Q: What surface does this binder cover, and what is the target?

A: The target is a SIR2-like domain-containing protein from Bacillota. The binder, a 69-residue minibinder, lays two helices across a helical patch near the target's N-terminus, partly hydrophobic and partly rich in arginine. Every structure and binding outcome here is a computational prediction, not a measurement.

Q: Here is the target sequence: MTKNDITRGLIDFAVSQCLKNIKEDPYRSIRRLADLGRQFAKGRFQEELFSLFQRLLLNEDGPYYEMLKQLVSSVDTDSLKTLGINIGYNSWTCGASRLRQITAEKDYPHWLAEISLSPESSASQLKEQLSAALKNGTYAFRLHMPAQSITTDTRQLGLIREFPDCSFFLDFMDTDCTYSDDLLELTCSCDNLAFLVPFGSLQSRQLVDLLNARQRIYGVCRTYDNTNAAERISDSQISEMLSWGSPLLFFLAAADTTQDNRLLVDNAILDARLHQTYPALLIHLDADVARIQQLLISSRKNL

And the starting binder, our first reference: MKKEKEKSFEEFLKEFKEIMEEYNEVMDFLRENFAKNEEEREKLEKKARKKFKKKFRKILRKYYKKFKK

Backbone model:
Amino acid sequence: MTKNDITRGLIDFAVSQCLKNIKEDPYRSIRRLADLGRQFAKGRFQEELFSLFQRLLLNEDGPYYEMLKQLVSSVDTDSLKTLGINIGYNSWTCGASRLRQITAEKDYPHWLAEISLSPESSASQLKEQLSAALKNGTYAFRLHMPAQSITTDTRQLGLIREFPDCSFFLDFMDTDCTYSDDLLELTCSCDNLAFLVPFGSLQSRQLVDLLNARQRIYGVCRTYDNTNAAERISDSQISEMLSWGSPLLFFLAAADTTQDNRLLVDNAILDARLHQTYPALLIHLDADVARIQQLLISSRKNL
Amino acid sequence: MKKEKEKSFEEFLKEFKEIMEEYNEVMDFLRENFAKNEEEREKLEKKARKKFKKKFRKILRKYYKKFKK
């Protein structure tokens, strides 16, 4: 048994112990998770993140405490545990150590990799991509579903089960949000999986309703452009997104969005997080992924 | 040999649970009794984290000693 195997087993055990009473005493359980996360955090980013969580959870009346209570009460506990460990430990601790060891200065591997699923690609090609990325320290994957999402090869998605230490985000943003019963059953049986679902359409609303019924982890996502950037981050539009049932709200810039508008959205999101303006975690997807990447590769703490 | 190592790991988990529960109780106490004194609470929390790490290293070394035999 290796040192890393023992550490992973202890984290799994500790998280499981904290989650035993999550439904009956969610405040104490969430607080204890943050306190234990601080103990096992390695690296400046992880230590600062858990320190921030500890401070935020001092306020029992804060919007983020309400957000966490809603999340733990509505989401499958095994999925919450698995994604939390796979992101917080496997990706941001173990994977980050590997990322820093690779010295291709202008070509650092990313902590989160994006892969477009194609009906023309084989499951063995996807497996090779996942294995190669994992070897370089990538433990998180955003899988872009085909435009007709029902056409997704279930053998490709079956690989999610073969990589249980990784986190997968199924991205429905540029899709018709269609699926089969087999696709839904396969994906809803995975604990290491979250969904990114576009706000606004009848089809995406129907998908959200099914994910809620299955207690899946998902984010409600919205694209912004130069014509609507300020409006997309307004109180009324954020409240509308929240009404769909997830406190995880994602904002994505359209391809031709100016830097001024990207900064306007980023500043609003960072300000909302700093002040806990909503009982929701607002995520500026590309900016936050890039921010985490920079923090992970700049860490000086040995693993 | 595999059965003996699994039993030793279970004993290690029992000891780990005890120090984890002690740490959780200390942290709960500090939050409940030092909520308004942030500087003193953070100082005591740092001390609690160091005590937990020290105890954890002790039981981990004990487990590795048993495993090597």

How would you classify the swap N24F: enhancing, neutral or detrimental?

A: Enhancing, by prediction, so this mutant becomes the reference. Asn24, in the binder's first helix, touches only target Arg32. Phe24 also reaches target Cys18 and Leu36, although binder Met20 and Tyr23 lose Leu36. The ring probably fills a hydrophobic space that the small, polar asparagine cannot.

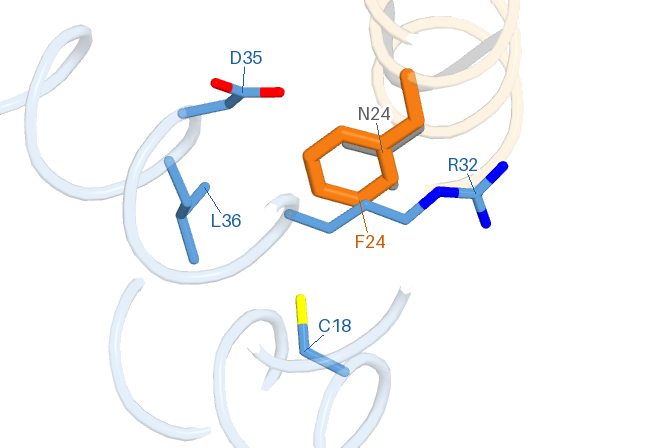
N24F beside target Cys18, Arg32, Asp35 and Leu36, with the old side chain gray, the new one orange and target residues blue. The close-ups each come from a single predicted structure, whose polar contacts are dashed; the text goes by what most predictions agree on, which may be fewer bonds.

Q: With K17L, F52M, I59L and F67L, does the binder become less sticky?

A: No, it is predicted to be about equally sticky, and the reference stays. In the first helix, Leu17 keeps target Phe13, adds Gln17 and removes a positive charge near target Lys20. In the second, Met52 meets target Gln39 as Phe52 does, while positions 59 and 67 have no lasting contact either way.

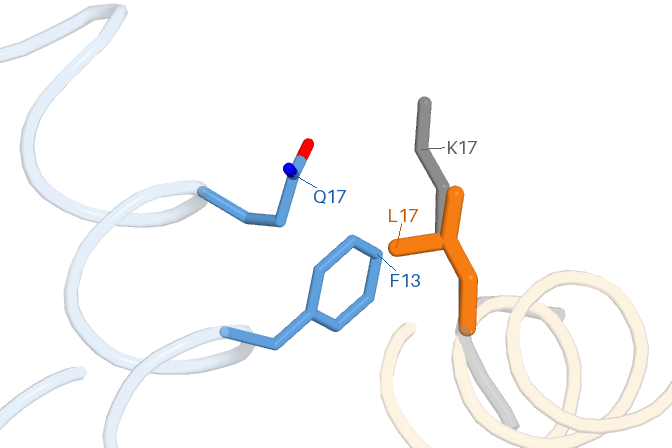
K17L beside target Phe13 and Gln17.

Q: Categorise K17R, E25K, R31L and R49M together: affinity-enhancing, reducing or neutral?

A: Strongly affinity-reducing in the model. The binder loses salt bridges from Glu25 to target Arg32, from its own Arg31 to target Asp35, and from Asp28 to target Arg31. That target arginine now meets binder Leu31 and Glu45, while binder Arg17 and Met49 keep the old packing. The lost charge pairs may explain the drop, but no swap is isolated.

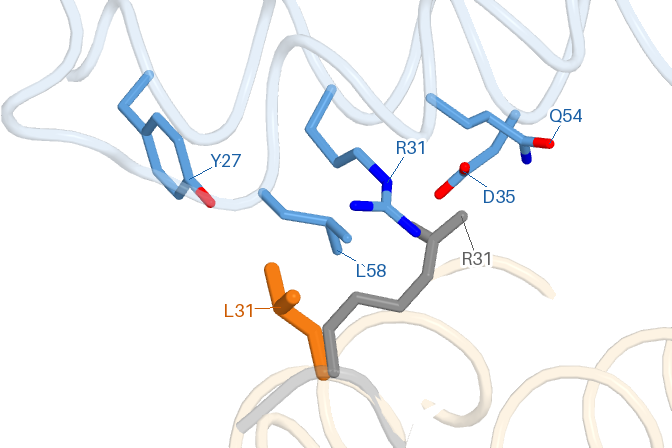
Binder R31L beside target Tyr27, Arg31, Asp35, Gln54 and Leu58.

Q: Does F24W weaken binding?

A: No, predicted binding looks unaffected, so Phe24 stays. Trp24 covers the same target Cys18, Arg32 and Leu36, and adds a hydrogen bond to that arginine's backbone. Either aromatic ring seems to fill the site adequately.

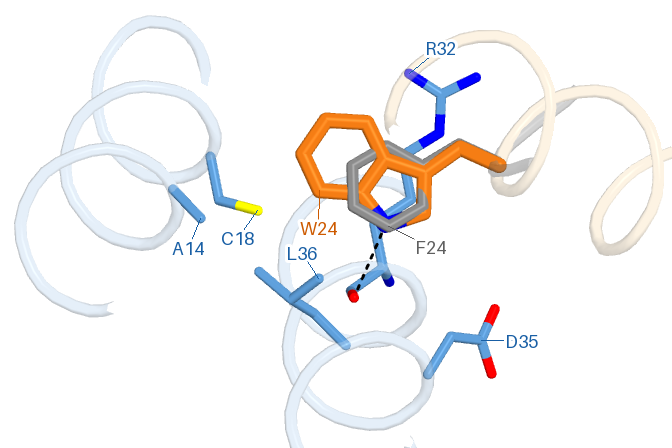
F24W beside target Ala14, Cys18, Arg32, Asp35 and Leu36.

Q: I need a binder at least as good as the reference. Does the mutant with D28E and K68A clear that bar?

A: Yes, it is predicted to surpass it, and both swaps carry forward. In the first helix, Asp28 pairs with target Arg28, Arg31 and Arg32 but sits near the target's negative Asp35. Glu28 gives up the Arg31 bridge, lies along target Arg28 and escapes that like charge. Binder position 68 makes no steady contact, so the longer acid is the likelier cause, though it is not tested alone.

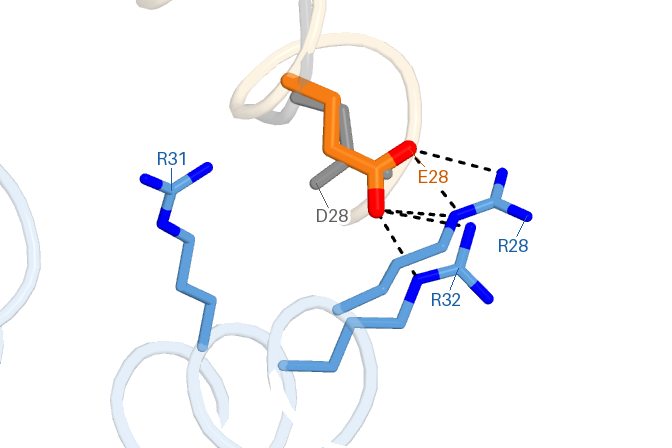
D28E beside target Arg28, Arg31 and Arg32.

Q: Does K17Y make the binder stick better?

A: No, modelled binding stays roughly where it is, and Lys17 remains. Tyr17 rests against target Phe13 and Gln17 just as the lysine does. Removing the charge near target Lys20 brings no clear gain, suggesting that this repulsion costs little.

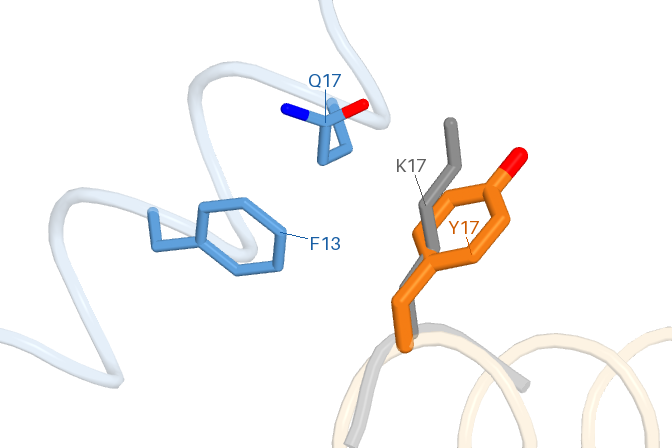
K17Y beside target Phe13 and Gln17.

Q: How would you classify the combined effect of F16H, Y23F, E28K and E38K?

A: Severely detrimental, by prediction. The mutant cannot be placed reliably, so its contacts are unknown. In the reference, first-helix Phe16 nestles among target Leu10, Phe13, Ala14 and Phe40, binder Tyr23 hydrogen-bonds to the backbone of target Asp35, and binder Glu38 only grazes target Arg55. A more polar ring at 16, a missing hydroxyl at 23 and a lysine facing arginines at 28 could all contribute.

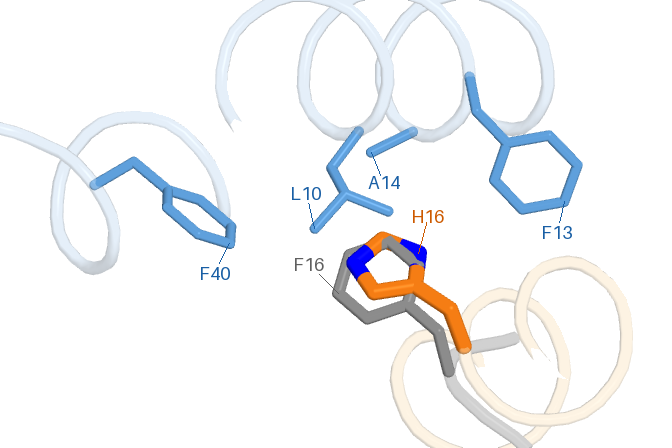
F16H laid onto the reference pose, beside target Leu10, Phe13, Ala14 and Phe40.

Q: Do M20V and R49L leave the binder less sticky?

A: Yes, less sticky in the prediction. Met20, in the first helix, reaches target Ala14 and Gln17, whereas the shorter Val20 merely brushes target Leu36. In the second helix, Leu49 still lies against target Arg38 and Gln39 but lacks Arg49's backbone hydrogen bond to that glutamine. Either loss could be responsible.

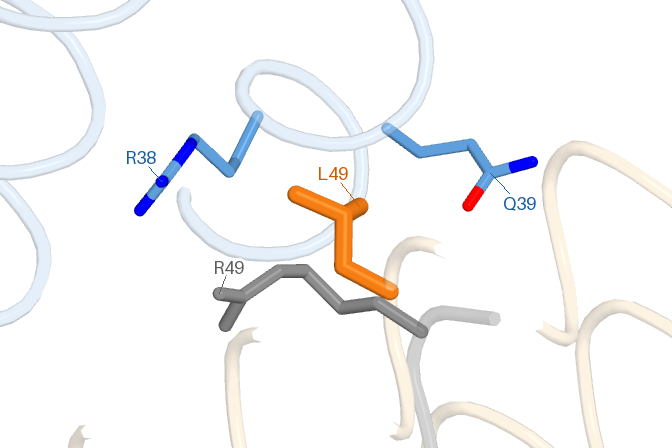
R49L beside target Arg38 and Gln39.

Q: Which affinity category fits F24M with F52L?

A: Affinity-reducing, by a large computed margin, with no dependable placement of the binder. The swaps remove two rings: Phe24, against target Cys18, Arg32, Asp35 and Leu36, and Phe52, against target Gln39 and Phe40. The replacements may fill those sites less well, but their effects cannot be separated.

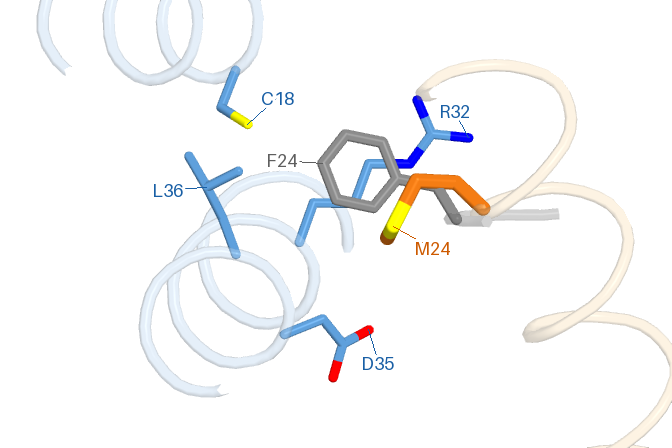
F24M laid onto the reference pose, beside target Cys18, Arg32, Asp35 and Leu36.

Q: Does combining F16K, K17R, R31P and E38D weaken binding?

A: Yes, predicted binding falls sharply, and the new contacts are too uncertain to read. Lys16 would bring a charge into the target's hydrophobic patch. Pro31 removes the arginine that pairs with target Asp35 and may distort the binder's first helix. Both look more disruptive than the charge-preserving swaps at 17 and 38, though that is inference.

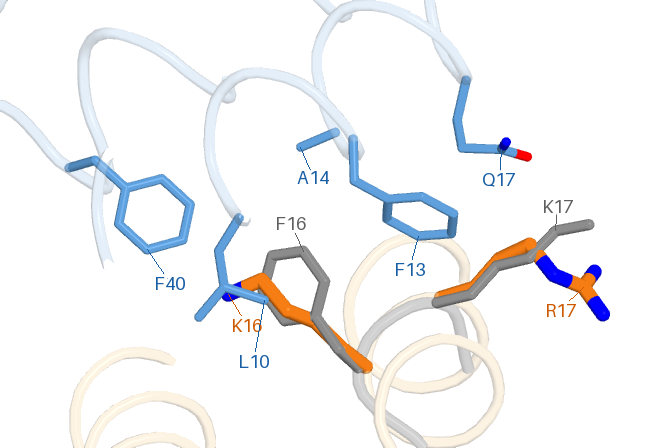
F16K and K17R beside target Leu10, Phe13, Ala14, Gln17 and Phe40.

Q: Is F52M alone at least as good as the reference?

A: Yes, it roughly matches it in the model, without replacing it. Met52 keeps target Gln39 and loses target Phe40, so a ring does not seem essential here.

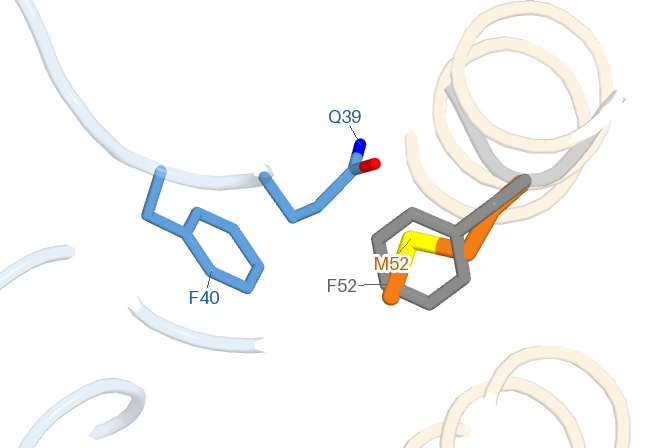
F52M beside target Gln39 and Phe40.

Q: Does Y64S improve the binder's grip?

A: No, expected binding is about the same, and the reference is unchanged. Tyr64, late in the second helix, leans on target Ile6, while Ser64 has no regular partner. That peripheral contact appears dispensable.

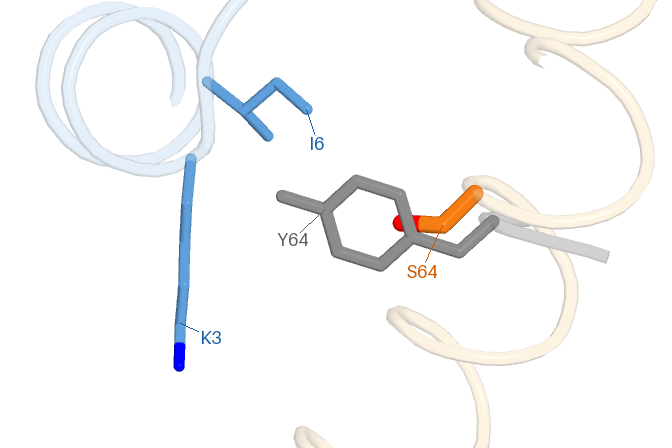
Y64S beside target Lys3 and Ile6.

Q: Classify F16T, Y23I, E28G and F52H together: enhancing, neutral or detrimental?

A: Heavily detrimental in the prediction, which settles on no trustworthy arrangement. Binder Thr16 offers less hydrophobic bulk, Ile23 cannot make tyrosine's hydrogen bond, Gly28 cannot pair with target Arg28 and Arg32, and His52 brings polarity toward target Phe40. The damage may well be cumulative.

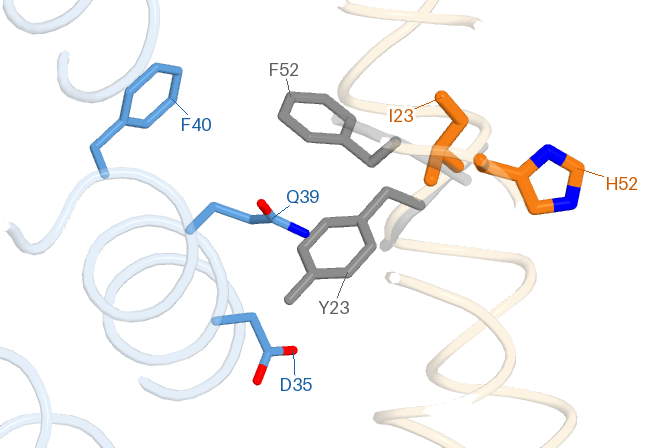
Y23I and F52H laid onto the reference pose, beside target Asp35, Gln39 and Phe40.

Q: With F12V, does the binder become less sticky?

A: Yes, far less sticky, as modelled. Phe12, in the first helix, sits against target Leu10, and Val12 holds no contact. The binder shifts, separating its Phe16 from target Phe40 and breaking its Tyr23 hydrogen bond to target Asp35. The large ring probably helps seat the whole helix.

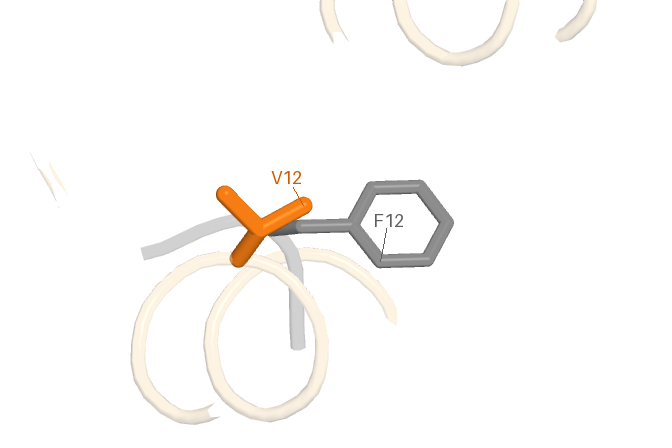
F12V, with the old binder laid onto the new pose and no target residue near enough to draw.

Q: How would you categorise F9Y, K17L, Y23H and K65E together?

A: Affinity-enhancing, by prediction, and all four enter the reference. Binder His23 hydrogen-bonds to target Gln39, replacing Tyr23's bond to the backbone of target Asp35. Binder Leu17 keeps target Gln17, loses Phe13 and carries no charge near Lys20. Binder positions 9 and 65 have no stable contact before or after.

Nearby, binder Glu21 gains a salt bridge to target Arg32, binder Glu28 trades target Arg28 for Arg31, and binder Phe24 loses target Leu36. The rearranged polar contacts may help, but no single swap can take the credit.

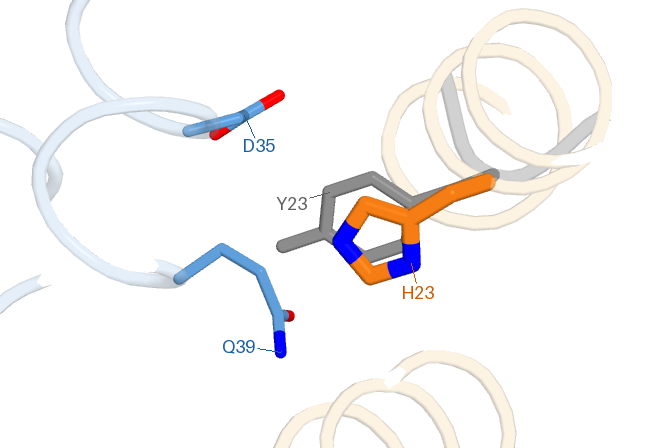
Y23H beside target Asp35 and Gln39.

Q: Does F16R with E42V weaken binding?

A: Yes, greatly, in the model. Of the target patch around binder Phe16, Arg16 retains only Leu10, and binder Phe12 loses that leucine. Glu42, in the second helix, only skims target Arg55, and Val42 has no steady partner. A charge in the hydrophobic patch is therefore the likelier cause.

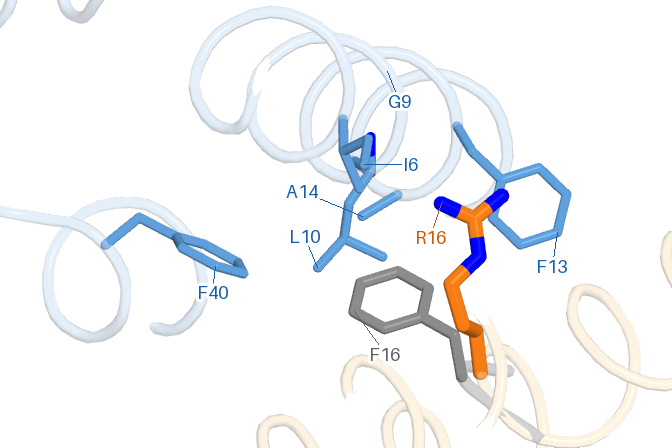
F16R beside target Ile6, Gly9, Leu10, Phe13, Ala14 and Phe40.

Q: Do F16V and M20V make the binder stick better?

A: No, they make predicted binding worse. Binder Val16 reaches only target Leu10, and Val20 exchanges target Ala14 and Gln17 for Leu36. Binder Phe12 loses its contact, and Glu21 and Glu28 lose salt bridges. Valine is hydrophobic but apparently too short at one or both positions.

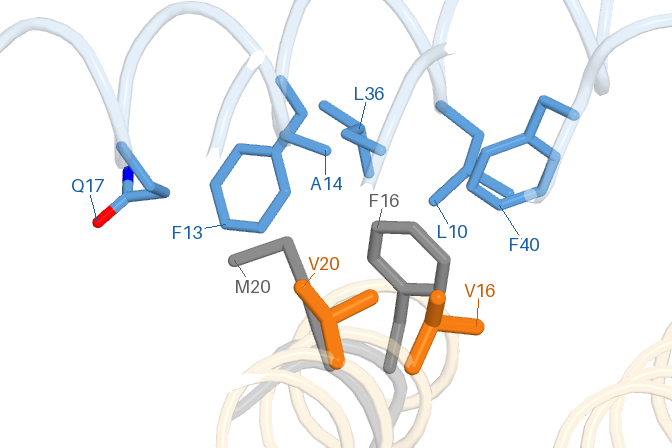
F16V and M20V beside target Leu10, Phe13, Ala14, Gln17, Leu36 and Phe40.

Q: Which design is best overall?

A: The one carrying F9Y, K17L, Y23H, N24F, D28E, K65E and K68A. It is predicted to bind far better than the start, with a confidently modelled interface.

Its sequence is: MKKEKEKSYEEFLKEFLEIMEEHFEVMEFLRENFAKNEEEREKLEKKARKKFKKKFRKILRKYYEKFAK

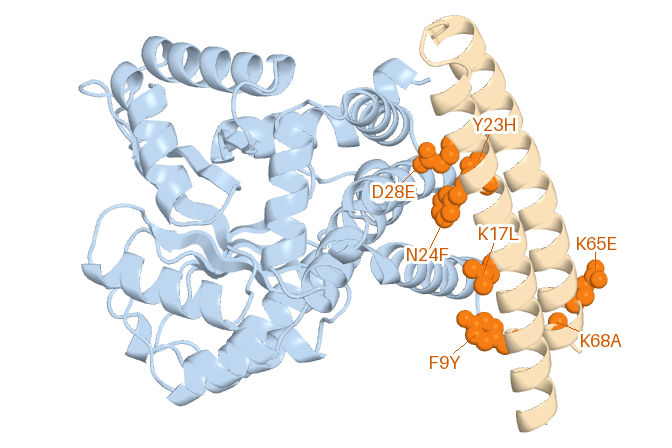
The final complex, with the target pale blue, the binder pale orange and side chains that differ from the start as orange spheres.

Q: What does this target want from a binder?

A: The predictions favor large hydrophobic side chains along the binder's first helix: Phe12 on target Leu10, Phe16 among target Leu10, Phe13, Ala14 and Phe40, Met20 reaching target Ala14 and Gln17, and an aromatic ring at 24 by target Cys18 and Arg32. Single swaps support positions 12 and 24, while the evidence for 16 and 20 comes from combinations.

They also favor complementary polar groups: binder Glu21 and Glu28 facing the target's arginines, binder Arg31 facing target Asp35, and a hydrogen-bonding residue at 23. Binder positions 17, 52 and 64 tolerate some variety. The mutants predicted to fare worst shrink the hydrophobic anchors, put polar or charged groups at 16, or remove the charges at 28 or 31, so those are the changes to avoid.